# Reading a minibinder's interface with a Pseudomonas cupin

The binder covers a patch of loops on a cupin type-2 domain-containing protein from Pseudomonas. This surface mixes aromatic and aliphatic side chains with glutamates and accessible backbone, and the 84-residue minibinder meets it with helices 1 and 3.

Target sequence: MKPSMLTPLFTALIALALQGCSNSASTVAIERKVLLQSSASWDSTPYTHYPYAEPQLSVLKLKIPANTQLPWHRHAMPNAAYVLSGELTIESKESGQVRRVKQGEAVAEMVNITHRGVTGEEPVELIVFYAGSEGIPLSE

Starting binder: SAQFRREVAALNRIFIKQARGMKETIERLEAEKGSLLTPEEIEAVYEPYKAELVKEAAGVKNPALKKDMLYQFGLIKKNYQSRQ

Folding the sequences together gives this model.
């Protein structure tokens, strides 16, 4: 006499399959890579606050020729860049510090600090995001 | 800190109020004139709004926040003056 014989193997197979499908779908559906999360510009100067006027976002795509030194400038708002191609060197006028930003990298840009972009032997293509305000120019 | 955040929020409210008021005044005057205000006319509109901004910010103690606020309000003026 065999009082009870469960078929737990079939039930376990169904449970594993559902778990496996759920886990696989979740991990494959979305990839997340943090390119930038910072409370300071690349020279470690802290950001303090966003501009006071009403928010106005700007996203620019820039193409900078090879062997170029852009004009010295500054921004009154937090901004960030992402390099699509080439390599950008950022140079601080006051400190002389430099930061190289390679293709696929993002950088926390400087606020109220005079700086410029410099390119070497290859042109640079980048996206710049400005967390700006209505009526405040992106640079000066 | 909580104090810092409260002061930023207060300055934000005051700034938006004065910036909107200045924008509306400039737009009205330009509509009446039929052309852009000159840099000198912009300056004349700006000054009373700046003065009110300073007055309303008197309760904010952080001097760096107030200095930056006034700098940014000046940038709005310069932006209007550069439309030529």
């Amino acid at each position: 006499m065999k009082p009870s014989m469960l078929t737990p193997l079939f039930t376990a197979l169904i449970a594993l399959a559902l778990q496996g499908c759920s886990n696989s779908a979740s991990t494959v559906a979305i990839e997340r890579k943090v390119l930038l999360q910072s409370s300071a510009s690349w020279d470690s100067t802290p950001y303090t606050h966003y501009p006071y006027a009403e928010p106005q976002l700007s996203v620019l795509k820039l193409k900078i020729p090879a062997n170029t030194q852009l004009p010295w400038h500054r921004h009154a708002m937090p901004n960030a860049a992402y390099v699509l191609s080439g390599e950008l060197t950022i140079e601080s006028k006051e400190s002389g510090q430099v930061r190289r930003v390679k293709q696929g990298e993002a950088v926390a840009e400087m606020v109220n600090i005079t700086h410029r972009g410099v390119t070497g032997e290859e042109p640079v293509e980048l996206i710049v995001f400005y967390a700006g305000s209505e009526g405040i120019p992106l640079s000066e | 800190s909580a104090q810092f955040r409260r002061e930023v929020a207060a300055l934000n409210r005051i700034f938006i109020k004065q910036a909107r008021g200045m924008k509306e005044t400039i737009e009205r005057l330009e509509a009446e004139k039929g052309s852009l205000l000159t840099p000198e006319e912009i300056e004349a509109v700006y000054e009373p709004y700046k003065a009110e901004l300073v007055k309303e910010a008197a309760g904010v103690k952080n001097p760096a926040l107030k200095k930056d606020m006034l700098y940014q309000f000046g940038l709005i003026k310069k932006n209007y003056q550069s439309r030529q």

At the start, both helices surround target Tyr52. Helix 1 also reaches target Thr48 and Glu54, while helix 3 runs past target Ile136 to Glu140. Every complex here is modeled, and every binding outcome is a prediction rather than a measurement.

Substitutions are always in the binder. Each variant is built from and compared with the baseline, the best design so far, and its substitutions carry forward only if it becomes the new baseline.

## The Tyr52 loop and its neighbors

Q: What follows from isoleucine 16 to arginine with asparagine 79 to leucine?

A: The variant underperforms in silico. In the baseline, Ile16 rests against target Ala53 and Glu54, and Asn79 against target Gly135 and Pro137. Arginine might seem suited to a neighboring glutamate, but no reliable pose emerges to show such pairing.

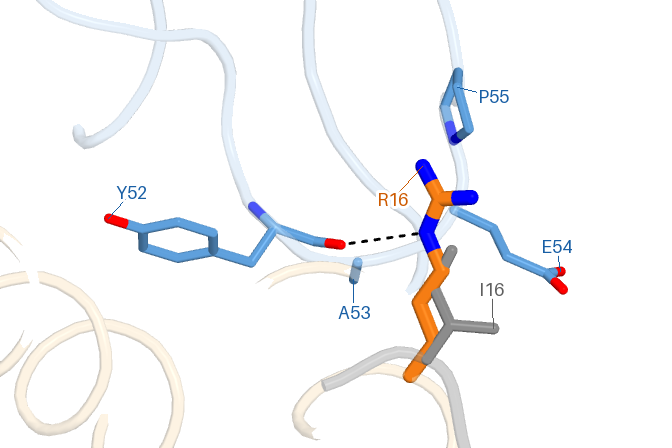
Isoleucine 16 to arginine near target Ala53 and Glu54, with the old side chain gray, the new orange and target residues blue. Each close-up shows one of several predicted models, with close polar atoms joined by dashes; only those that persist from model to model count as bonds in the text.

Q: How do phenylalanine 4 to asparagine, asparagine 12 to leucine and leucine 65 to phenylalanine fare?

A: The predicted effect is negative. Phe4 ordinarily covers target Thr48, while Asn12 and Leu65 hydrogen-bond with target Tyr52. A leucine side chain cannot replace asparagine's bond, although the uncertain complex leaves the cause open.

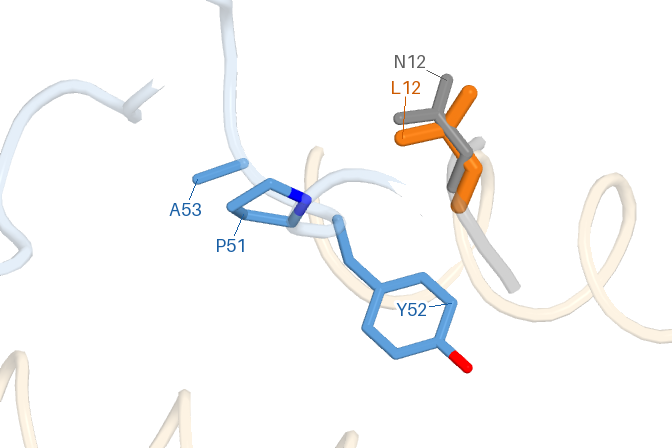
Asparagine 12 to leucine beside target Tyr52.

Q: What about alanine 19 to glutamine with tyrosine 71 to arginine?

A: This pair outperforms in silico and becomes the baseline. Gln19 hydrogen-bonds to the backbone of target Glu134, where alanine has no steady contact. Arg71 trades tyrosine's hydrogen bonds to target Arg74 and Glu140 for a salt bridge with Glu140 and a hydrogen bond to target Asn112. Binder Leu75 also gains contact with that glutamate. Together, these gains may outweigh placing a positive charge against Arg74.

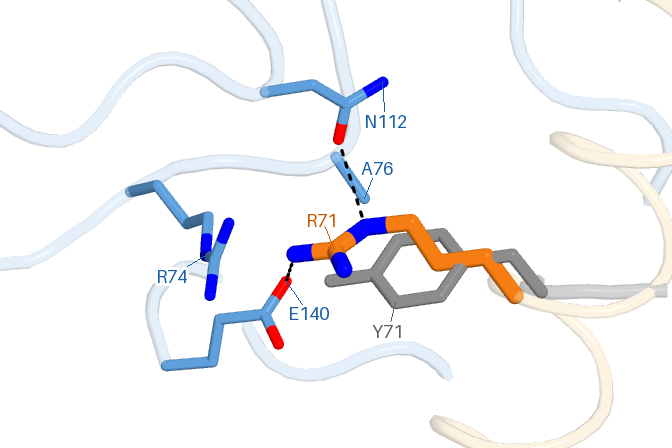
Tyrosine 71 to arginine among target Arg74, Asn112 and Glu140.

Q: What comes of asparagine 12 to methionine, glutamine 19 to asparagine and leucine 75 to tyrosine?

A: Weaker binding is predicted. The substitutions put hydrogen bonds to the backbone of target Tyr52 and Glu134 at risk and add bulk where Leu75 meets target Ile136 and Glu140. The new contacts are unresolved.

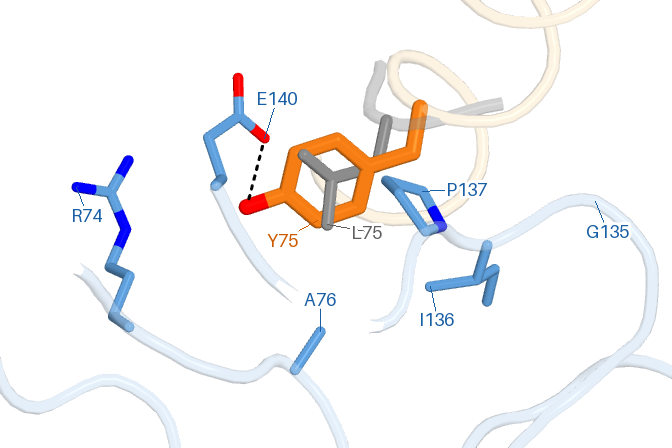
Leucine 75 to tyrosine near target Ile136 and Glu140.

## Around target His49 and Pro51

Q: How does valine 8 to methionine combine with leucine 65 to tyrosine?

A: The calculation disfavors the pair. Both original side chains lie against target His49. Larger replacements might crowd it, but the binder cannot be placed reliably enough to tell.

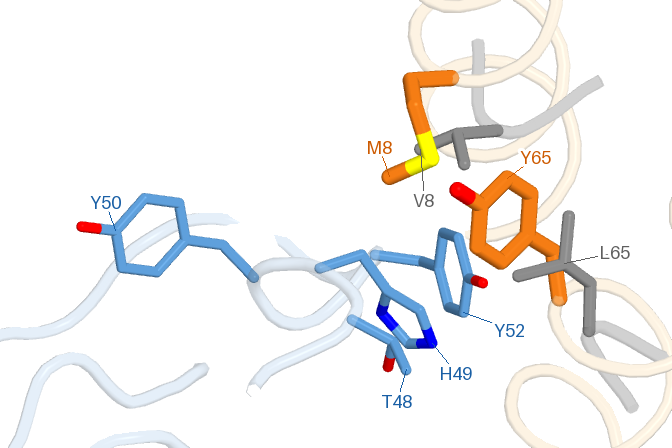
Valine 8 to methionine and leucine 65 to tyrosine around target His49 and Tyr52.

Q: And leucine 65 to phenylalanine with glutamine 72 to asparagine?

A: The predicted effect is strongly negative. Gln72 touches target Pro51, Tyr52 and Ile136 and bonds to the Tyr52 backbone. Shortening it while enlarging residue 65 may disturb that fit, though no dependable structure confirms this.

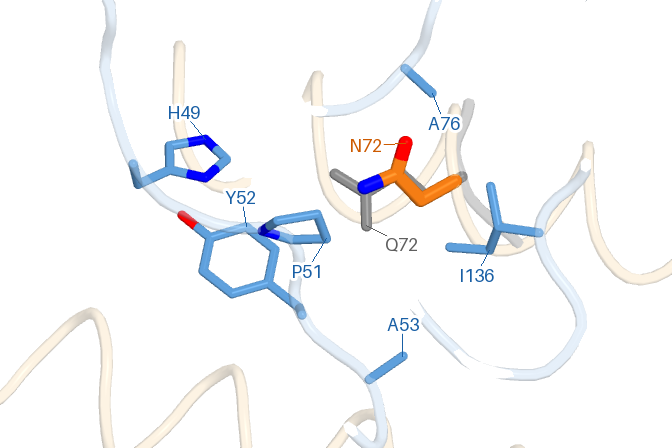
Glutamine 72 to asparagine among target Pro51, Tyr52 and Ile136.

## From target Glu140 back to Tyr52

Q: What happens with glutamine 19 to asparagine, arginine 71 to tyrosine and leucine 75 to serine?

A: The variant underperforms badly in silico. Its pose is uncertain, but tyrosine cannot keep the salt bridge to target Glu140, serine offers target Ile136 little nonpolar surface, and asparagine may fall short of target Glu134.

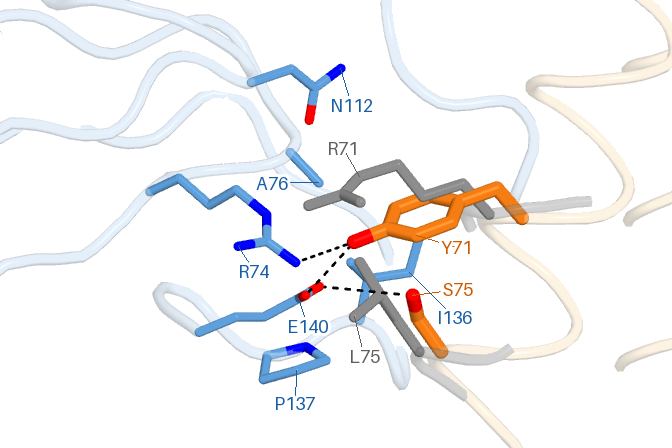
Arginine 71 to tyrosine and leucine 75 to serine near target Ile136 and Glu140.

Q: How do phenylalanine 15 to tyrosine and arginine 71 to leucine fare?

A: Binding is predicted to be much weaker. A hydroxyl joins the ring that meets target Tyr52 and Ala53, and leucine cannot reproduce arginine's polar links to target Asn112 and Glu140. Without a settled pose, the cause remains unclear.

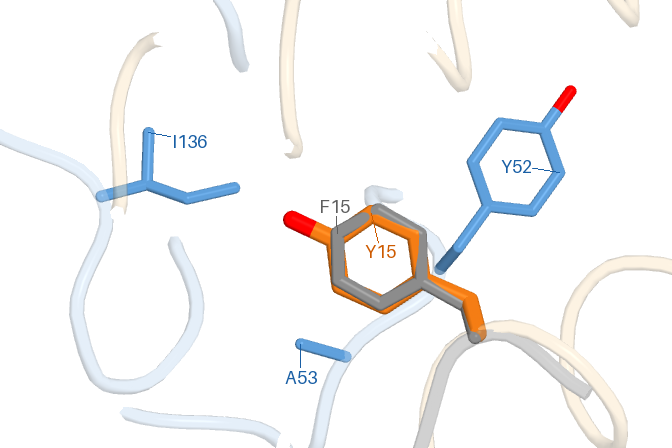
Phenylalanine 15 to tyrosine beside target Tyr52 and Ala53.

Q: What about asparagine 12 to arginine with phenylalanine 15 to threonine?

A: The calculation favors this variant, making it the baseline. Arg12 still touches target Tyr52 but bonds to the backbone of target Tyr50 instead. The smaller Thr15 keeps contact with target Tyr52 and Ala53, suggesting that a ring is unnecessary. Elsewhere, binder Gln19 gains a bond to the backbone of target Glu54, while binder Asp68 loses one to target Asn112.

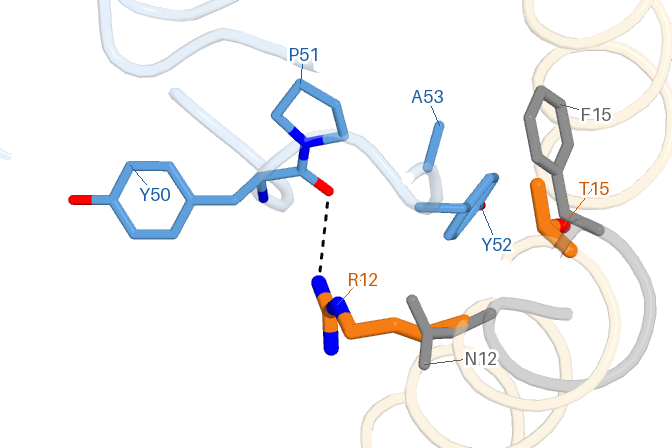
Asparagine 12 to arginine and phenylalanine 15 to threonine along target Tyr50 through Ala53.

Q: What follows from arginine 6 to alanine with glutamine 72 to asparagine?

A: The predicted effect is negative. Neither residue at position 6 holds a steady target contact. Asn72 retains target Ile136 but loses Pro51 and Tyr52, including the backbone hydrogen bond, making it the likelier cause in this setting.

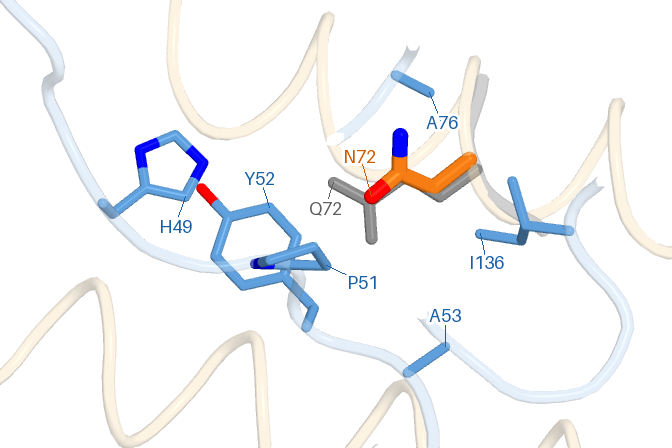
Glutamine 72 to asparagine near target Pro51, Tyr52 and Ile136.

Q: How does arginine 12 to asparagine combine with lysine 23 to arginine?

A: This variant is predicted to bind more weakly. Residue 12 shifts its hydrogen bond from the backbone of target Tyr50 back to that of Tyr52. Arg23 forms salt bridges with target Glu54 and Glu134, whereas lysine only grazes Glu134. These contacts do not readily explain the decline.

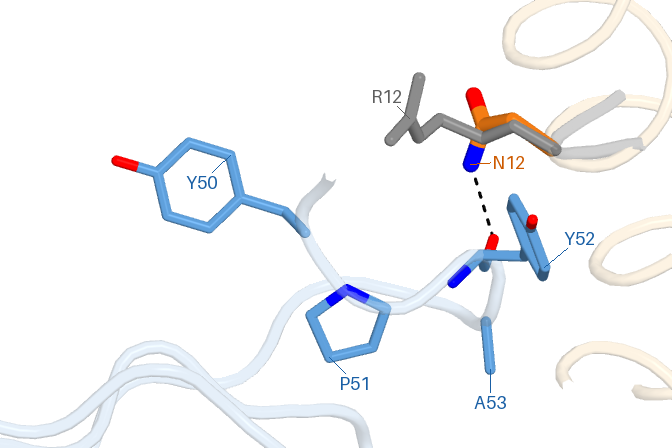
Arginine 12 to asparagine beside target Tyr50 and Tyr52.

Q: What comes of threonine 15 to glycine, methionine 69 to leucine and glutamine 72 to asparagine?

A: Tighter binding is predicted, and all three enter the baseline. Leu69 takes over methionine's contact with target Tyr52. Asn72 no longer packs against that tyrosine, but here keeps the bond to its backbone and touches target Pro51 and Ile136.

Gly15 gives up threonine's packing and merely brushes the tyrosine, while binder Arg12 and Leu65 lose their hydrogen bonds to this loop. The helices may settle differently around it, but the contacts alone do not explain the gain.

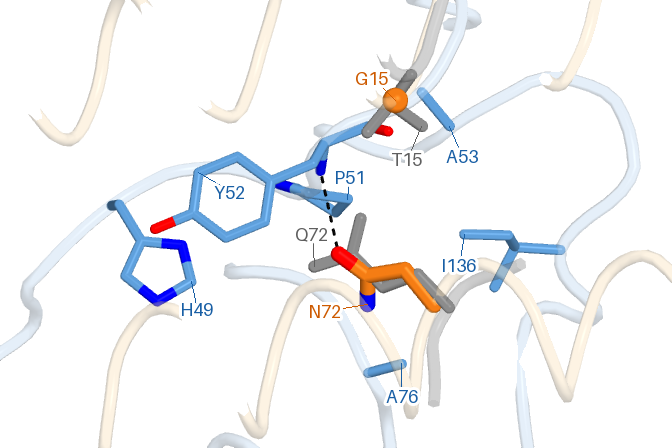
Glutamine 72 to asparagine and threonine 15 to glycine around target Pro51, Tyr52 and Ile136.

## The acidic edge at target Glu54 and Glu134

Q: How do arginine 12 to leucine and glutamine 19 to lysine fare?

A: They are strongly disfavored by the calculation. Leu12 meets target Tyr52 more fully than arginine does, and Lys19 replaces hydrogen bonds to the backbone of target Glu54 and Glu134 with salt bridges. Charged groups are costly to take out of water, so the bridges may be a poor trade.

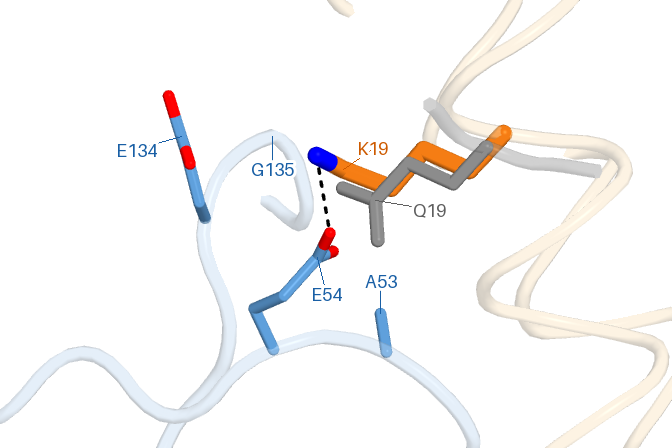
Glutamine 19 to lysine near target Glu54 and Glu134.

Q: What about phenylalanine 4 to glutamine, glutamine 19 to arginine and leucine 69 to phenylalanine?

A: The variant underperforms by a wide margin in silico. Arg19 likewise swaps backbone bonds for salt bridges. Gln4 scarcely reaches target Thr48, while Phe69 stays against target Tyr52. Binder Arg12 gains a bond to the backbone of target Pro51, but binder Lys23, Asp68 and Asn72 each lose a contact, suggesting a wider disturbance.

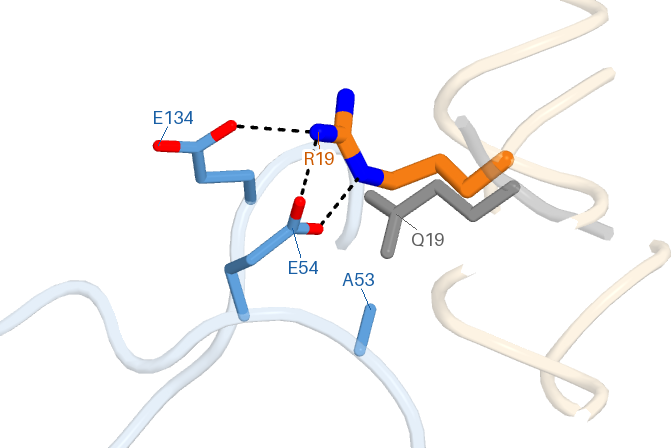
Glutamine 19 to arginine near target Glu54 and Glu134.

Q: And glutamine 19 to alanine, leucine 69 to methionine and asparagine 72 to glutamine?

A: Much weaker binding is predicted. Met69 keeps contact with target Tyr52, Gln72 regains packing there, and binder Ile16 and Asp68 add contacts. Ala19, however, loses hold of target Ala53, Glu54 and Glu134, a plausible cause that this variant does not isolate.

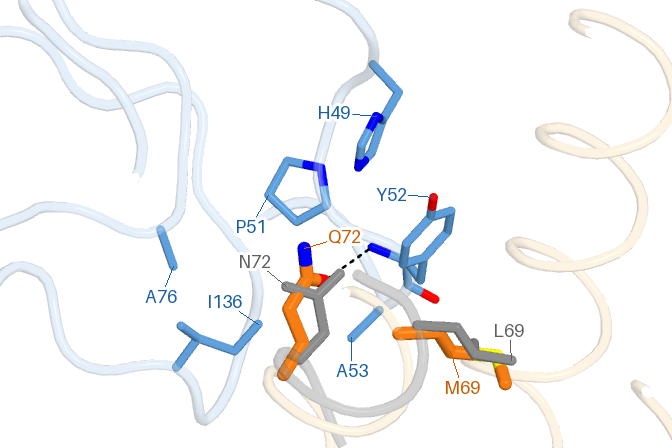
Asparagine 72 to glutamine and leucine 69 to methionine around target Pro51, Tyr52 and Ile136.

## Along binder helix 3

Q: What follows from valine 8 to leucine with aspartate 68 to tyrosine?

A: The calculation strongly disfavors it. Val8 and Asp68 both touch target His49, and the aspartate hydrogen-bonds to it. Extra bulk may spoil this arrangement, although the model yields no trustworthy placement.

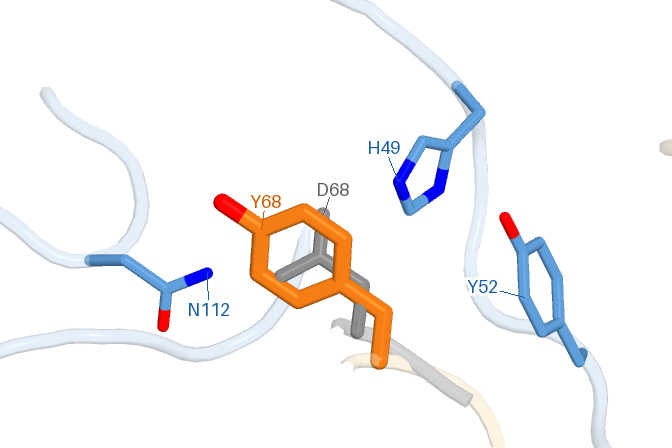
Aspartate 68 to tyrosine near target His49, Tyr52 and Asn112.

Q: How does arginine 71 to tyrosine combine with isoleucine 76 to methionine?

A: The predicted effect is large and negative. Residue 71 exchanges packing against target Asn112 for a hydrogen bond to target Glu140. Met76 keeps target Ile136 and adds Ala53. Nothing in these contacts clearly accounts for such a drop.

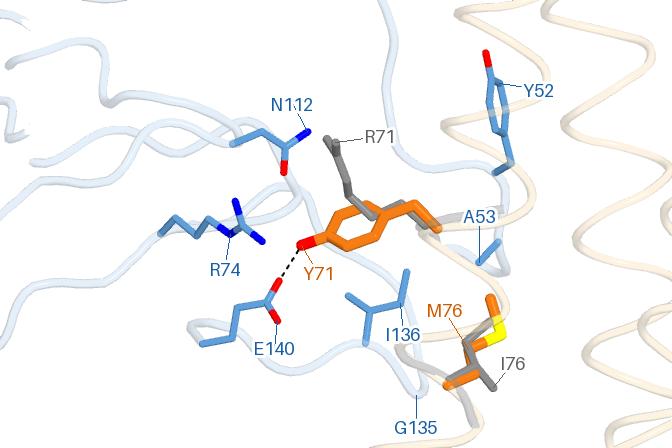
Arginine 71 to tyrosine and isoleucine 76 to methionine near target Asn112, Ile136 and Glu140.

Q: What comes of phenylalanine 4 to histidine, glycine 15 to leucine and asparagine 72 to aspartate?

A: The variant is predicted to bind far more weakly. His4 replaces packing against target Thr48 with a bond to its backbone, and Leu15 meets target Tyr52 and Ala53. Asp72 keeps only target Ile136, perhaps because its charged side chain lacks asparagine's hydrogen-bond donor. Binder Arg12 and Leu65 regain contacts with target Tyr52, but binder Gln19 and Lys23 lose contacts along the acidic edge.

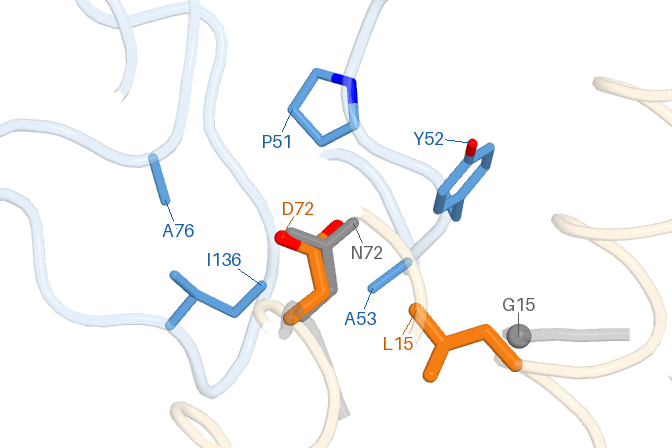
Asparagine 72 to aspartate and glycine 15 to leucine around target Pro51, Tyr52 and Ile136.

## The whole interface

The best design carries Arg12, Gly15, Gln19, Leu69, Arg71 and Asn72, and far outperforms the starting binder in silico.

Final binder: SAQFRREVAALRRIGIKQQRGMKETIERLEAEKGSLLTPEEIEAVYEPYKAELVKEAAGVKNPALKKDLLRNFGLIKKNYQSRQ

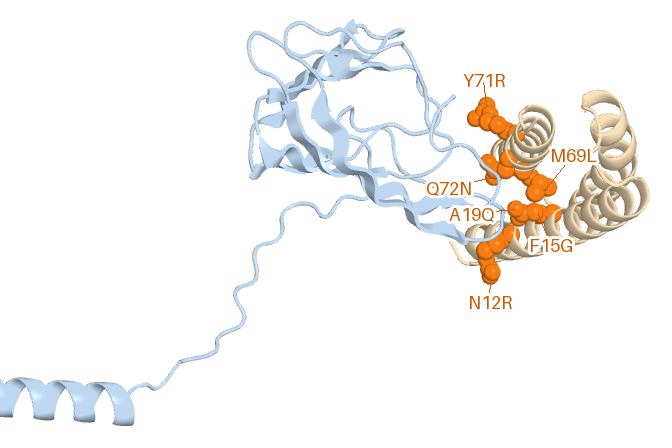
The final complex, with the target pale blue, the binder pale orange and side chains that differ from the start as orange spheres.

Because the substitutions come in groups, preferences at single positions are inferences. The predictions favor nonpolar cover for the loops: binder Phe4 and Val8 on target Thr48 and His49, binder Leu11 and Leu69 on target Tyr52, binder Ile16 on target Ala53, and binder Leu75 and Ile76 on target Ile136.

They also favor neutral amides that bond to the target's backbone: glutamine at 19, and at 72 an amide whose preferred length depends on its surroundings, with asparagine favored alongside Gly15 and Leu69. Around these, binder Arg20 and Lys23 pair with target Glu54 and Glu134, binder Asp68 bonds to target His49, and binder Arg71 rests on target Asn112.

The calculations disfavor variants that add bulk around target His49, replace binder Arg71, shorten residue 19, or put a charge at 19 or 72. On this surface, extra salt bridges or contacts do not by themselves mean tighter predicted binding.